Designing a nanobody against a GST N-terminal domain

A phenylalanine sits on a helix of this target, a GST N-terminal domain-containing protein, with a proline beside it and a tyrosine one turn along. The site takes in this greasy patch, a nearby pair of acidic residues, and loops that offer backbone groups for hydrogen bonding. The binder is a nanobody, edited by a script that always works from the running best. All structures and outcomes here are computed, and nothing is measured at the bench.

The target: MSVSSQTTSFSLYHHRSCPFCAYTRSAMKPIDIEVEERDIVRNPAYRSELINGGGRAQVPCLRIESKGKVRWLYESQDIVRYLQRHAAQSADHNQTA

The starting nanobody: QVQLVESGGGLVQAGGSLRLSCAASGFTISIYYMAWYRQAPGKEREWVAAIDSRGRFIKYADSVKGRFTISRDNAKNTVYLQMNSLKPEDTAVYYCYVEGDDFYWGQGTQVTVSA

Predicted complex (target, then binder):
């Protein structure tokens, strides 16, 4: 989309050797949501962001920013469910009479 | 300081069983996923099993599915790997792994499966 209708931004903190990160990235693909991927091994600044914001370096972790508020959501299955719910809510809001 | 100490390895005949333990100290495992890896002589270290912080979502490498069971006891700060129907191909050093403020590995415990 040339102009995003998405008012929430998502960033997934991950690294390539993490099996739950691999699960999460694969499960995200059919969900029609743009998620920025932040590899904490390749970029140590992302690791610092994760520790400072989320409280620990554990991955995967989803950073959710909406209306100036930030939430840090851990656990791969919770992340996938959250994104699925968000996509479903966005699809409902895009249905107009 | 973070430490992971594996135990329970040994020599076992094919078809036998072993139970590995990984005792963690210097942190509480209750909010971390934990994993087991193994390294056979002359081979790269490979992932074996992972368990989420709640013990409800578990993944296994294809080569061990149905034979190995990962579990955790957060009250004892310990992770387990029950290894059943062992094969000579399972011979390796087994390592416990966690990501805290750094990447932490145990020293490993040797498992040797004789034909």
């Amino acid at each position: 989309m040339s102009v995003s209708s998405q008012t929430t931004s998502f960033s997934l903190y991950h690294h390539r050797s993490c099996p739950f990160c691999a699960y999460t990235r694969s499960a995200m693909k059919p969900i029609d949501i743009e998620v920025e991927e932040r590899d904490i091994v390749r970029n140590p600044a992302y690791r610092s962001e994760l520790i400072n914001g989320g409280g620990r370096a554990q991955v995967p972790c989803l950073r959710i920013e909406s209306k100036g508020k930030v939430r840090w959501l851990y656990e791969s299955q919770d992340i996938v469910r959250y994104l699925q719910r968000h996509a479903a809510q966005s699809a409902d809001h895009n249905q107009t009479a | 300081q973070v430490q992971l100490v594996e135990s329970g390895g040994g020599l076992v005949q094919a078809g036998g069983s072993l139970r590995l333990s990984c005792a963690a100290s210097g942190f509480t495992i209750s909010i971390y996923y934990m994993a087991w890896y193994r390294q056979a002589p002359g081979k790269e270290r490979e992932w074996v099993a992972a368990i989420d912080s709640r013990g409800r979502f578990i993944k296994y490498a294809d080569s061990v599915k149905g034979r190995f069971t990962i579990s955790r006891d957060n009250a004892k700060n310990t992770v387990y790997l029950q290894m059943n129907s062992l094969k000579p191909e399972d011979t390796a050093v087994y390592y416990c792994y966690v990501e805290g403020d750094d990447f932490y590995w145990g020293q490993g415990t040797q498992v040797t499966v004789s034909a």

Residues are numbered sequentially along each chain, with no antibody scheme. At the start, the target's phenylalanine, F20, is surrounded by the binder's Y33 from CDR1 and A50, D52, F57 and K59 from CDR2. The binder's S53 and R54 meet the target's acidic E75 and D78, while CDR3 reaches the target's H15, V41 and R47. Every edit below is to the binder.

The first design makes the edit K59->L in CDR2, and the modelled interface improves. The lysine rests against the target's F20, and the leucine keeps that contact while adding the target's P19. A nonpolar side chain probably suits these two rings better than a charged one. L59 is carried forward.

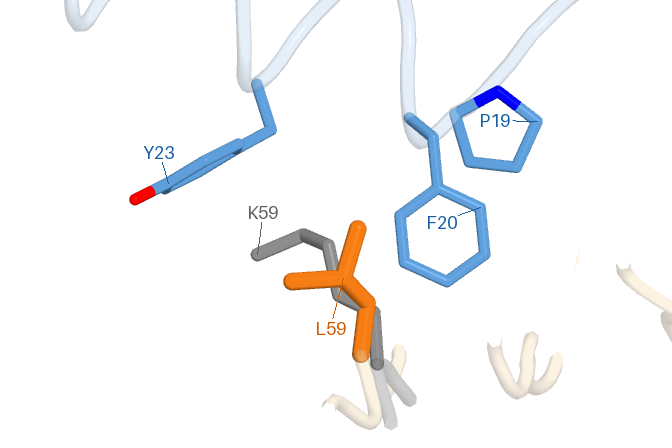
K59->L beside target P19, F20 and Y23, with the old side chain in gray, the new one in orange and target residues in blue. These views use one predicted model apiece and draw its polar contacts as dashes; the discussion ignores those that don't recur across predictions.

With I31->L in CDR1, predicted binding is essentially unchanged. Both isomers lie against the target's R56, and the leucine version also shows a backbone hydrogen bond to it. That bond needs no particular side chain and brings no evident gain here. I31 stays.

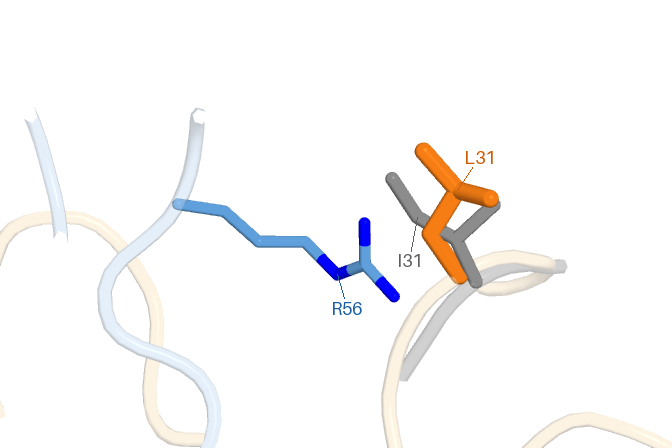
I31->L with target R56.

D101->Y, in CDR3, ranks about level with the running best. The aspartate's backbone hydrogen bond to the target's R47 disappears, and the tyrosine finds no lasting partner. Meanwhile the binder's Y33 shifts from target C18 and P19 toward V59, P60 and the backbone of E75. Losses and gains may cancel, and the edit is not kept.

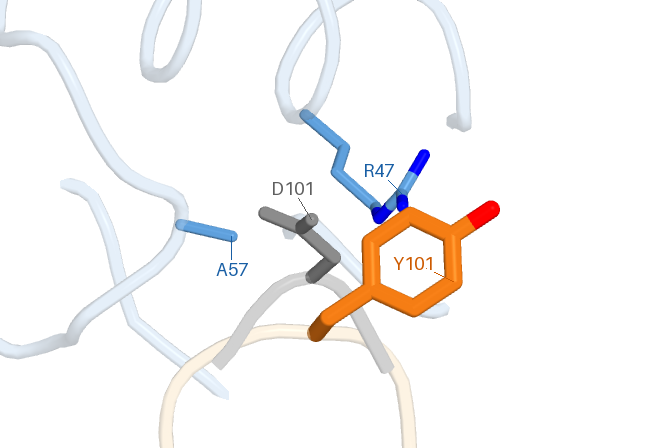
D101->Y with target R47 and A57.

At the same position, D101->E is predicted to be harmless but no help. Glutamate keeps the charge and the backbone bond to the target's R47. With such different residues tolerated, this side chain seems to matter little in this setting, and D101 remains.

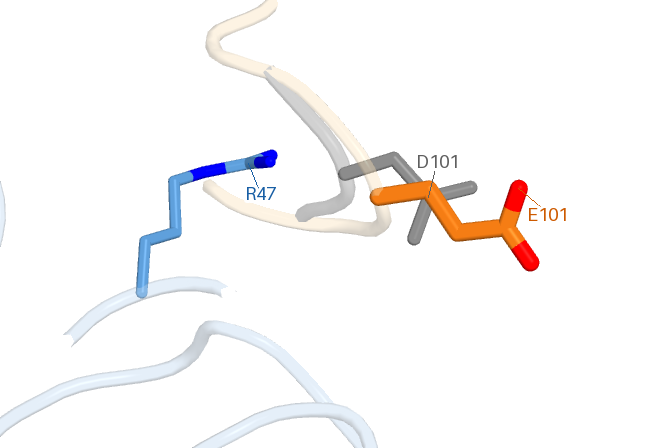
D101->E with target R47.

The next design has F57->Y in CDR2 and ranks far worse. The phenylalanine lies across the target's F20, Y23 and Q77, whereas the tyrosine holds on to Q77 alone. The added hydroxyl may be too bulky or too polar for this spot, forcing the ring off its aromatic neighbours.

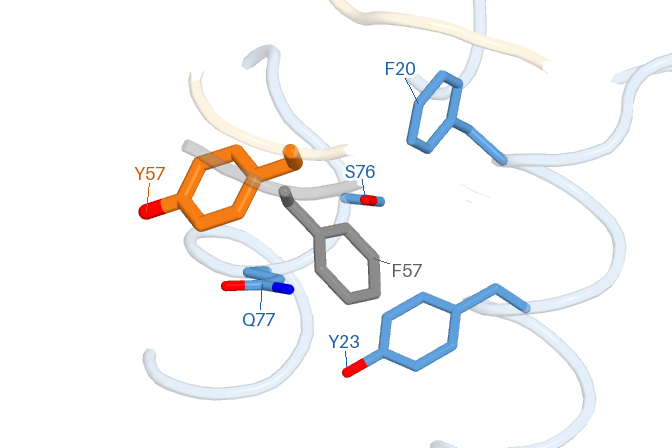
F57->Y with target F20, Y23, S76 and Q77.

Two CDR2 edits come together in S53->K and F57->L, and predicted binding is reduced. Leucine preserves the phenylalanine's contacts. Lysine gives up the serine's hydrogen bond to the target's E75 and merely leans on it, despite the opposite charges. The binder's own R56 also comes near the target's like-charged R81, and binder I31 loses its packing. The missing hydrogen bond is a plausible cause, though neither edit is tested alone.

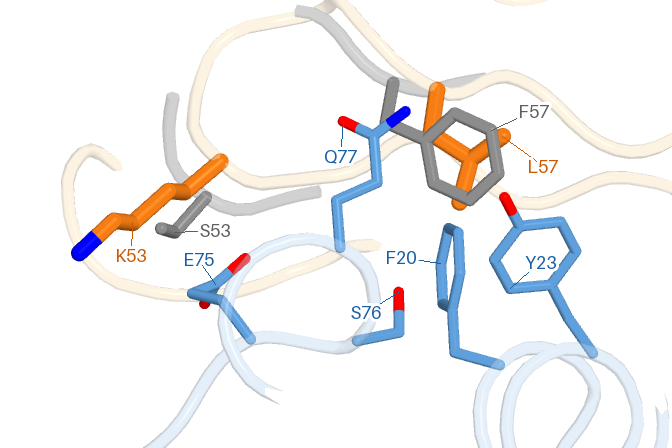
S53->K and F57->L with target F20, Y23, E75, S76 and Q77.

In CDR1, Y33->M is predicted to be harmful. The tyrosine spans the target's C18, P19, F20 and Q58, while methionine touches only F20. It apparently gives up the ring's broad coverage and supplies nothing in exchange.

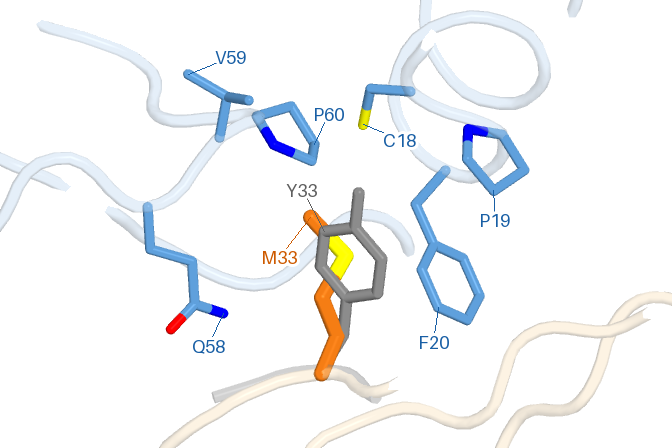
Y33->M with target C18, P19, F20, Q58, V59 and P60.

Pairing Y33->Q with F57->L gives a design that is predicted to bind better. Glutamine lets go of the target's C18 and P19 but stays against F20 and Q58. Its backbone now hydrogen-bonds to Q58, and its amide to the backbone of target V59. L57 covers the same residues as the phenylalanine it replaces.

The neighbours adjust too. Binder L59 reaches target Y23, and binder E99 gains contacts with target Q58 and V59, while binder Y37 loses its bond to target S17. Satisfying the loop's backbone may be what glutamine offers over methionine, but the credit belongs to the pair. Both edits join the running best.

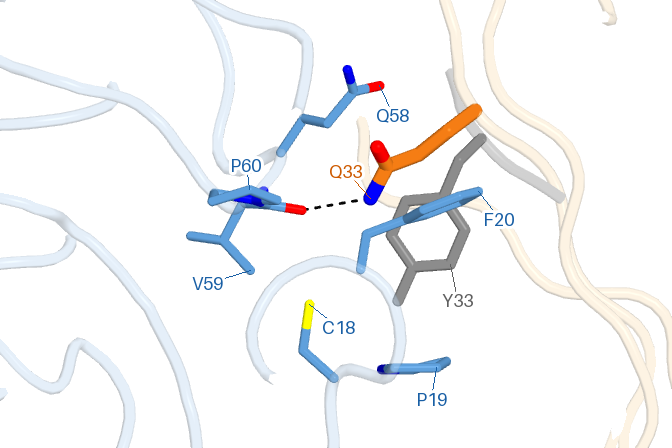
Y33->Q with target C18, P19, F20, Q58, V59 and P60.

With D52->E in CDR2 and G100->L in CDR3, the modelled interface deteriorates. The longer acid still touches the target's F20 and gains a hydrogen bond to the backbone of S76, but it now presses against the like-charged E75. Position 100 keeps its backbone bond to target A57. New contacts appear elsewhere, including a salt bridge from binder R56 to target D78, so charge repulsion or the leucine's bulk may be outweighing them.

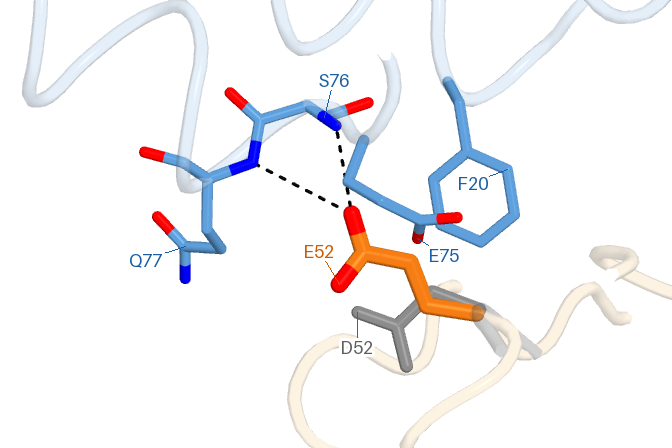
D52->E with target F20, E75, S76 and Q77.

The design carrying Y32->H in CDR1 and G100->D in CDR3 ranks better. The tyrosine lies against the target's R56, whereas the histidine only grazes R56 and Q58. The aspartate makes the same backbone bond to target A57 as glycine. These contacts do not explain the gain, although extra negative charge may suit a stretch of target bearing R47 and R56. Both edits are carried forward.

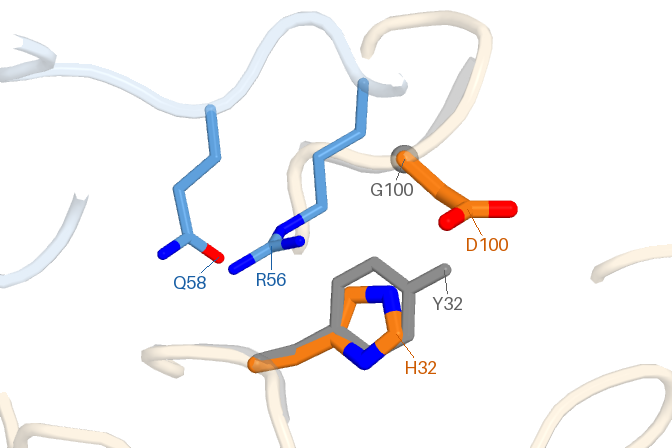
Y32->H and G100->D with target R56 and Q58.

Next come E99->T and D100->Y, both in CDR3, and predicted binding is sharply reduced. The glutamate hydrogen-bonds to the target's H15 and to the backbone of V59. Threonine, probably too short to bridge them, settles by A57 and bonds to the backbone of Q58. Y100 retains the bond to target A57, while binder F103 leaves target I40. The pair also removes two negative charges, which could add to the cost.

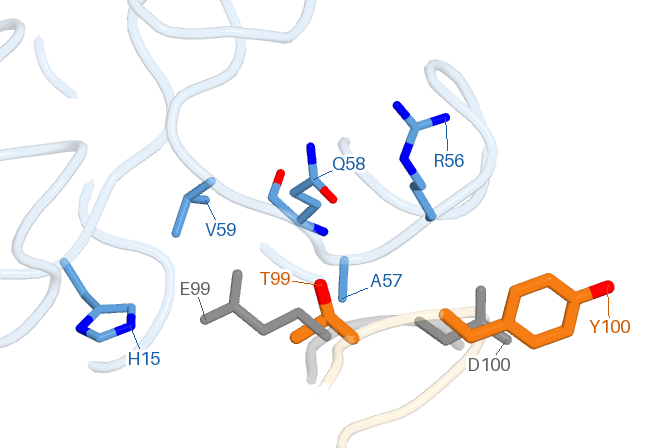
E99->T and D100->Y with target H15, R56, A57, Q58 and V59.

Putting aromatic rings at two positions, Q33->Y and E99->W, yields a design that ranks far worse. Tyrosine returns to the target's C18 and P19, and tryptophan spreads over H15, I40, V41 and Q58, bonding to the backbone of A57. But the hydrogen bonds that Q33 and E99 make are gone, as are the backbone bonds of binder I31 and D100. The salt bridge to target R47 passes from binder D102 to D101. Broader packing seems a poor substitute for that polar network.

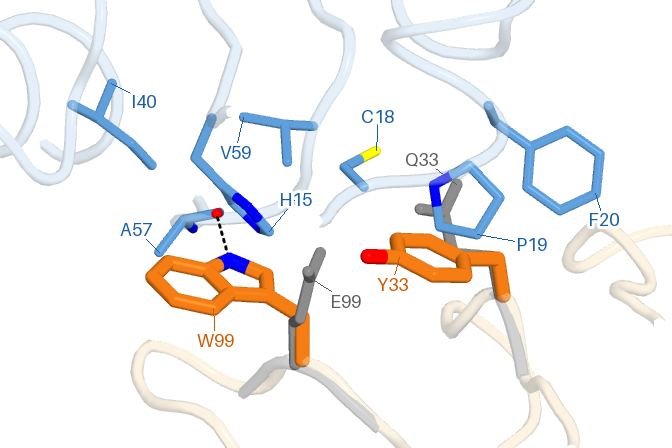
Q33->Y and E99->W, with the old binder laid onto the new pose, beside target H15, C18, P19, F20, I40, A57 and V59.

Under D52->S and L59->H, both in CDR2, the modelled interface deteriorates markedly. Serine still touches the target's F20 and removes the like-charge pairing with E75, and histidine meets P19, F20 and Y23 just as leucine does. The contacts offer no clear explanation. A polar ring may suit that greasy patch poorly, or the aspartate may help shape its own loop.

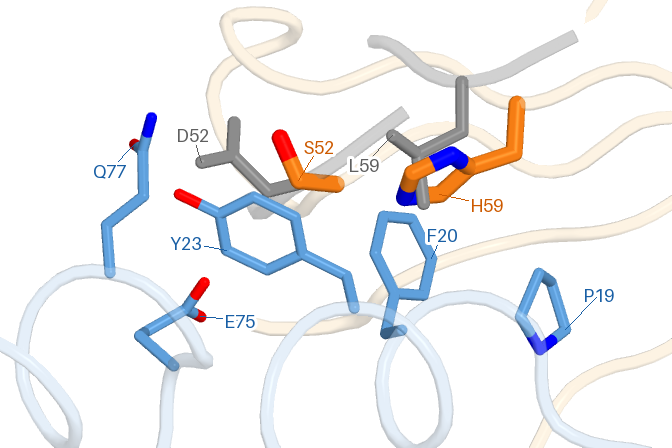
D52->S and L59->H with target P19, F20, Y23, E75 and Q77.

On its own, D52->F is predicted to be very harmful. The aspartate sits against the target's F20 and close to E75, but with phenylalanine the complex has no reliable modelled arrangement, so its contacts cannot be read. A large ring may simply not fit there.

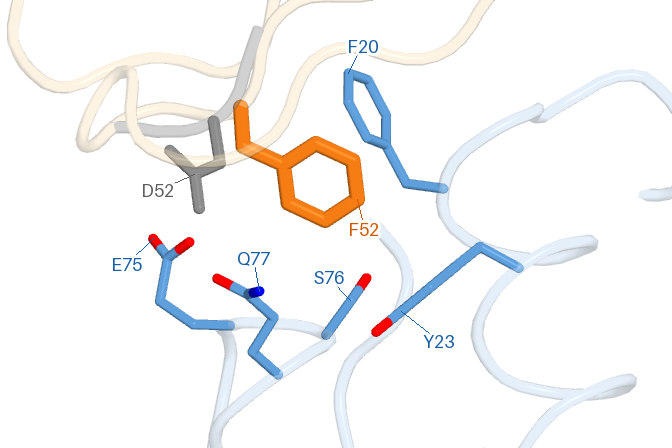
D52->F with target F20, Y23, E75, S76 and Q77.

Restoring two starting residues, L57->F and D100->G, gives a design predicted to bind worse. Each keeps the target partners of the residue it replaces, yet binder D52 loses touch with target F20 and binder L59 with target Y23. The larger ring may crowd its neighbours, or the lost charge may matter. The result supports L57 and D100 as a pair without separating them.

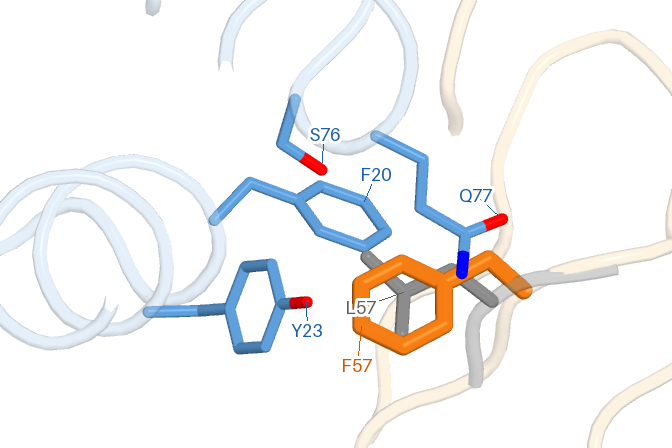
L57->F with target F20, Y23, S76 and Q77.

For L59->V with D100->I, predicted binding is greatly reduced. Valine still reaches the target's P19, F20 and Y23, and isoleucine keeps the backbone bond to A57. The losses show up in CDR1, where binder I31 parts from target R56 and binder Q33 loses its backbone bond to target Q58. Both new residues branch close to the backbone, which might shift how the nanobody sits.

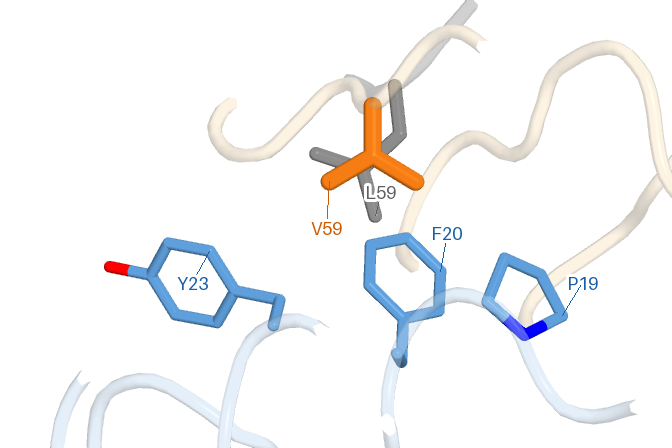
L59->V with target P19, F20 and Y23.

The combination of L57->A and L59->I ranks far below the running best. Both positions still touch the target's F20, but neither reaches Y23. Alanine is short and isoleucine carries its bulk nearer the backbone, so the likely cost is an incompletely covered hydrophobic patch.

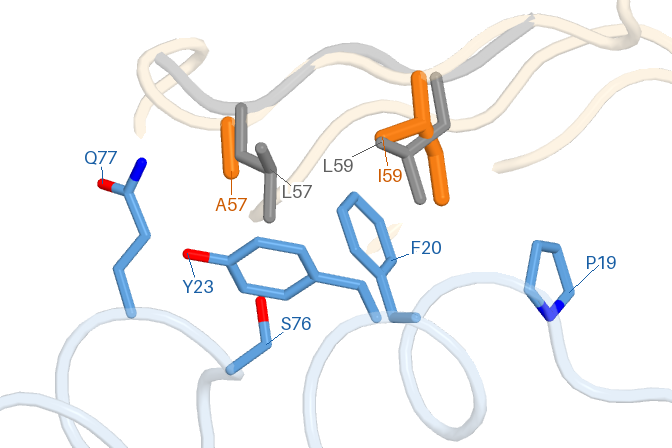
L57->A and L59->I with target P19, F20, Y23, S76 and Q77.

With I31->V in CDR1 and Y97->I at the base of CDR3, the design is predicted to bind much worse. Valine only brushes the target's R56, without the isoleucine's packing or backbone bond. Y97 just skims target H15, and its replacement makes no stable contact. Yet binder E99 loses its hold on target H15, Q58 and V59, so the tyrosine may help position it, though the two edits cannot be disentangled.

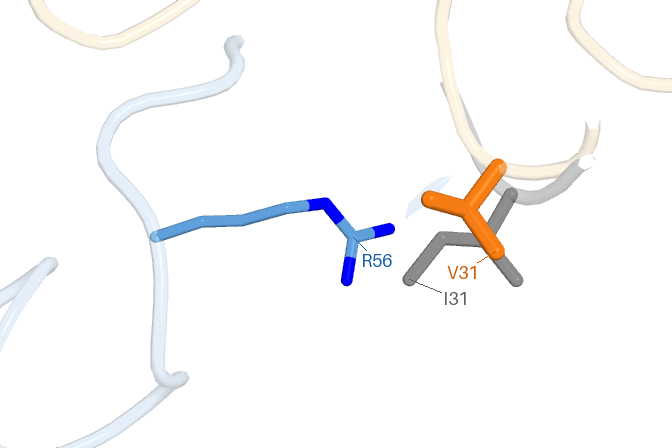
I31->V with target R56.

The best design overall carries Y32->H, Y33->Q, F57->L, K59->L and G100->D. It ranks far better than the start, and its interface is predicted with confidence.

Its sequence: QVQLVESGGGLVQAGGSLRLSCAASGFTISIHQMAWYRQAPGKEREWVAAIDSRGRLILYADSVKGRFTISRDNAKNTVYLQMNSLKPEDTAVYYCYVEDDDFYWGQGTQVTVSA

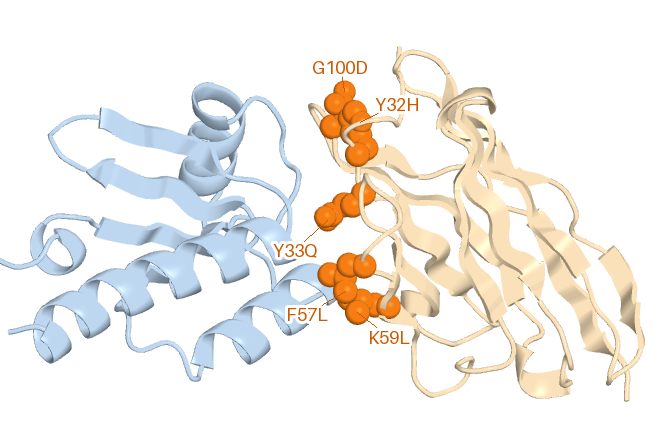
The whole final complex, with the target in pale blue, the binder in pale orange and the side chains that differ from the start as orange spheres.

The predictions favor a binder that covers the target's P19, F20 and Y23 with medium-sized nonpolar side chains, here leucines at 57 and 59, alongside W47 and A50. Leucine in place of lysine at 59 is the one gain traced to a single edit. Along the target's loop from R56 to V59, they favor hydrogen bonding: glutamine at 33, glutamate at 99, which also holds target H15, and the backbones of I31 and D100. At the edges, the favored design sets binder S53 against target E75, binder R54 against target D78 and binder D102 against target R47, and it keeps the small acid D52.

The predictions argue against tyrosine at 57, methionine at 33 and phenylalanine at 52. With less certainty, since the edits come in pairs, they also discourage shrinking or reshaping the two leucines, replacing E99, and putting a bulky nonpolar residue at 100. The modelled interface does best with close nonpolar packing around the target's F20 and polar partners for the loop beside it.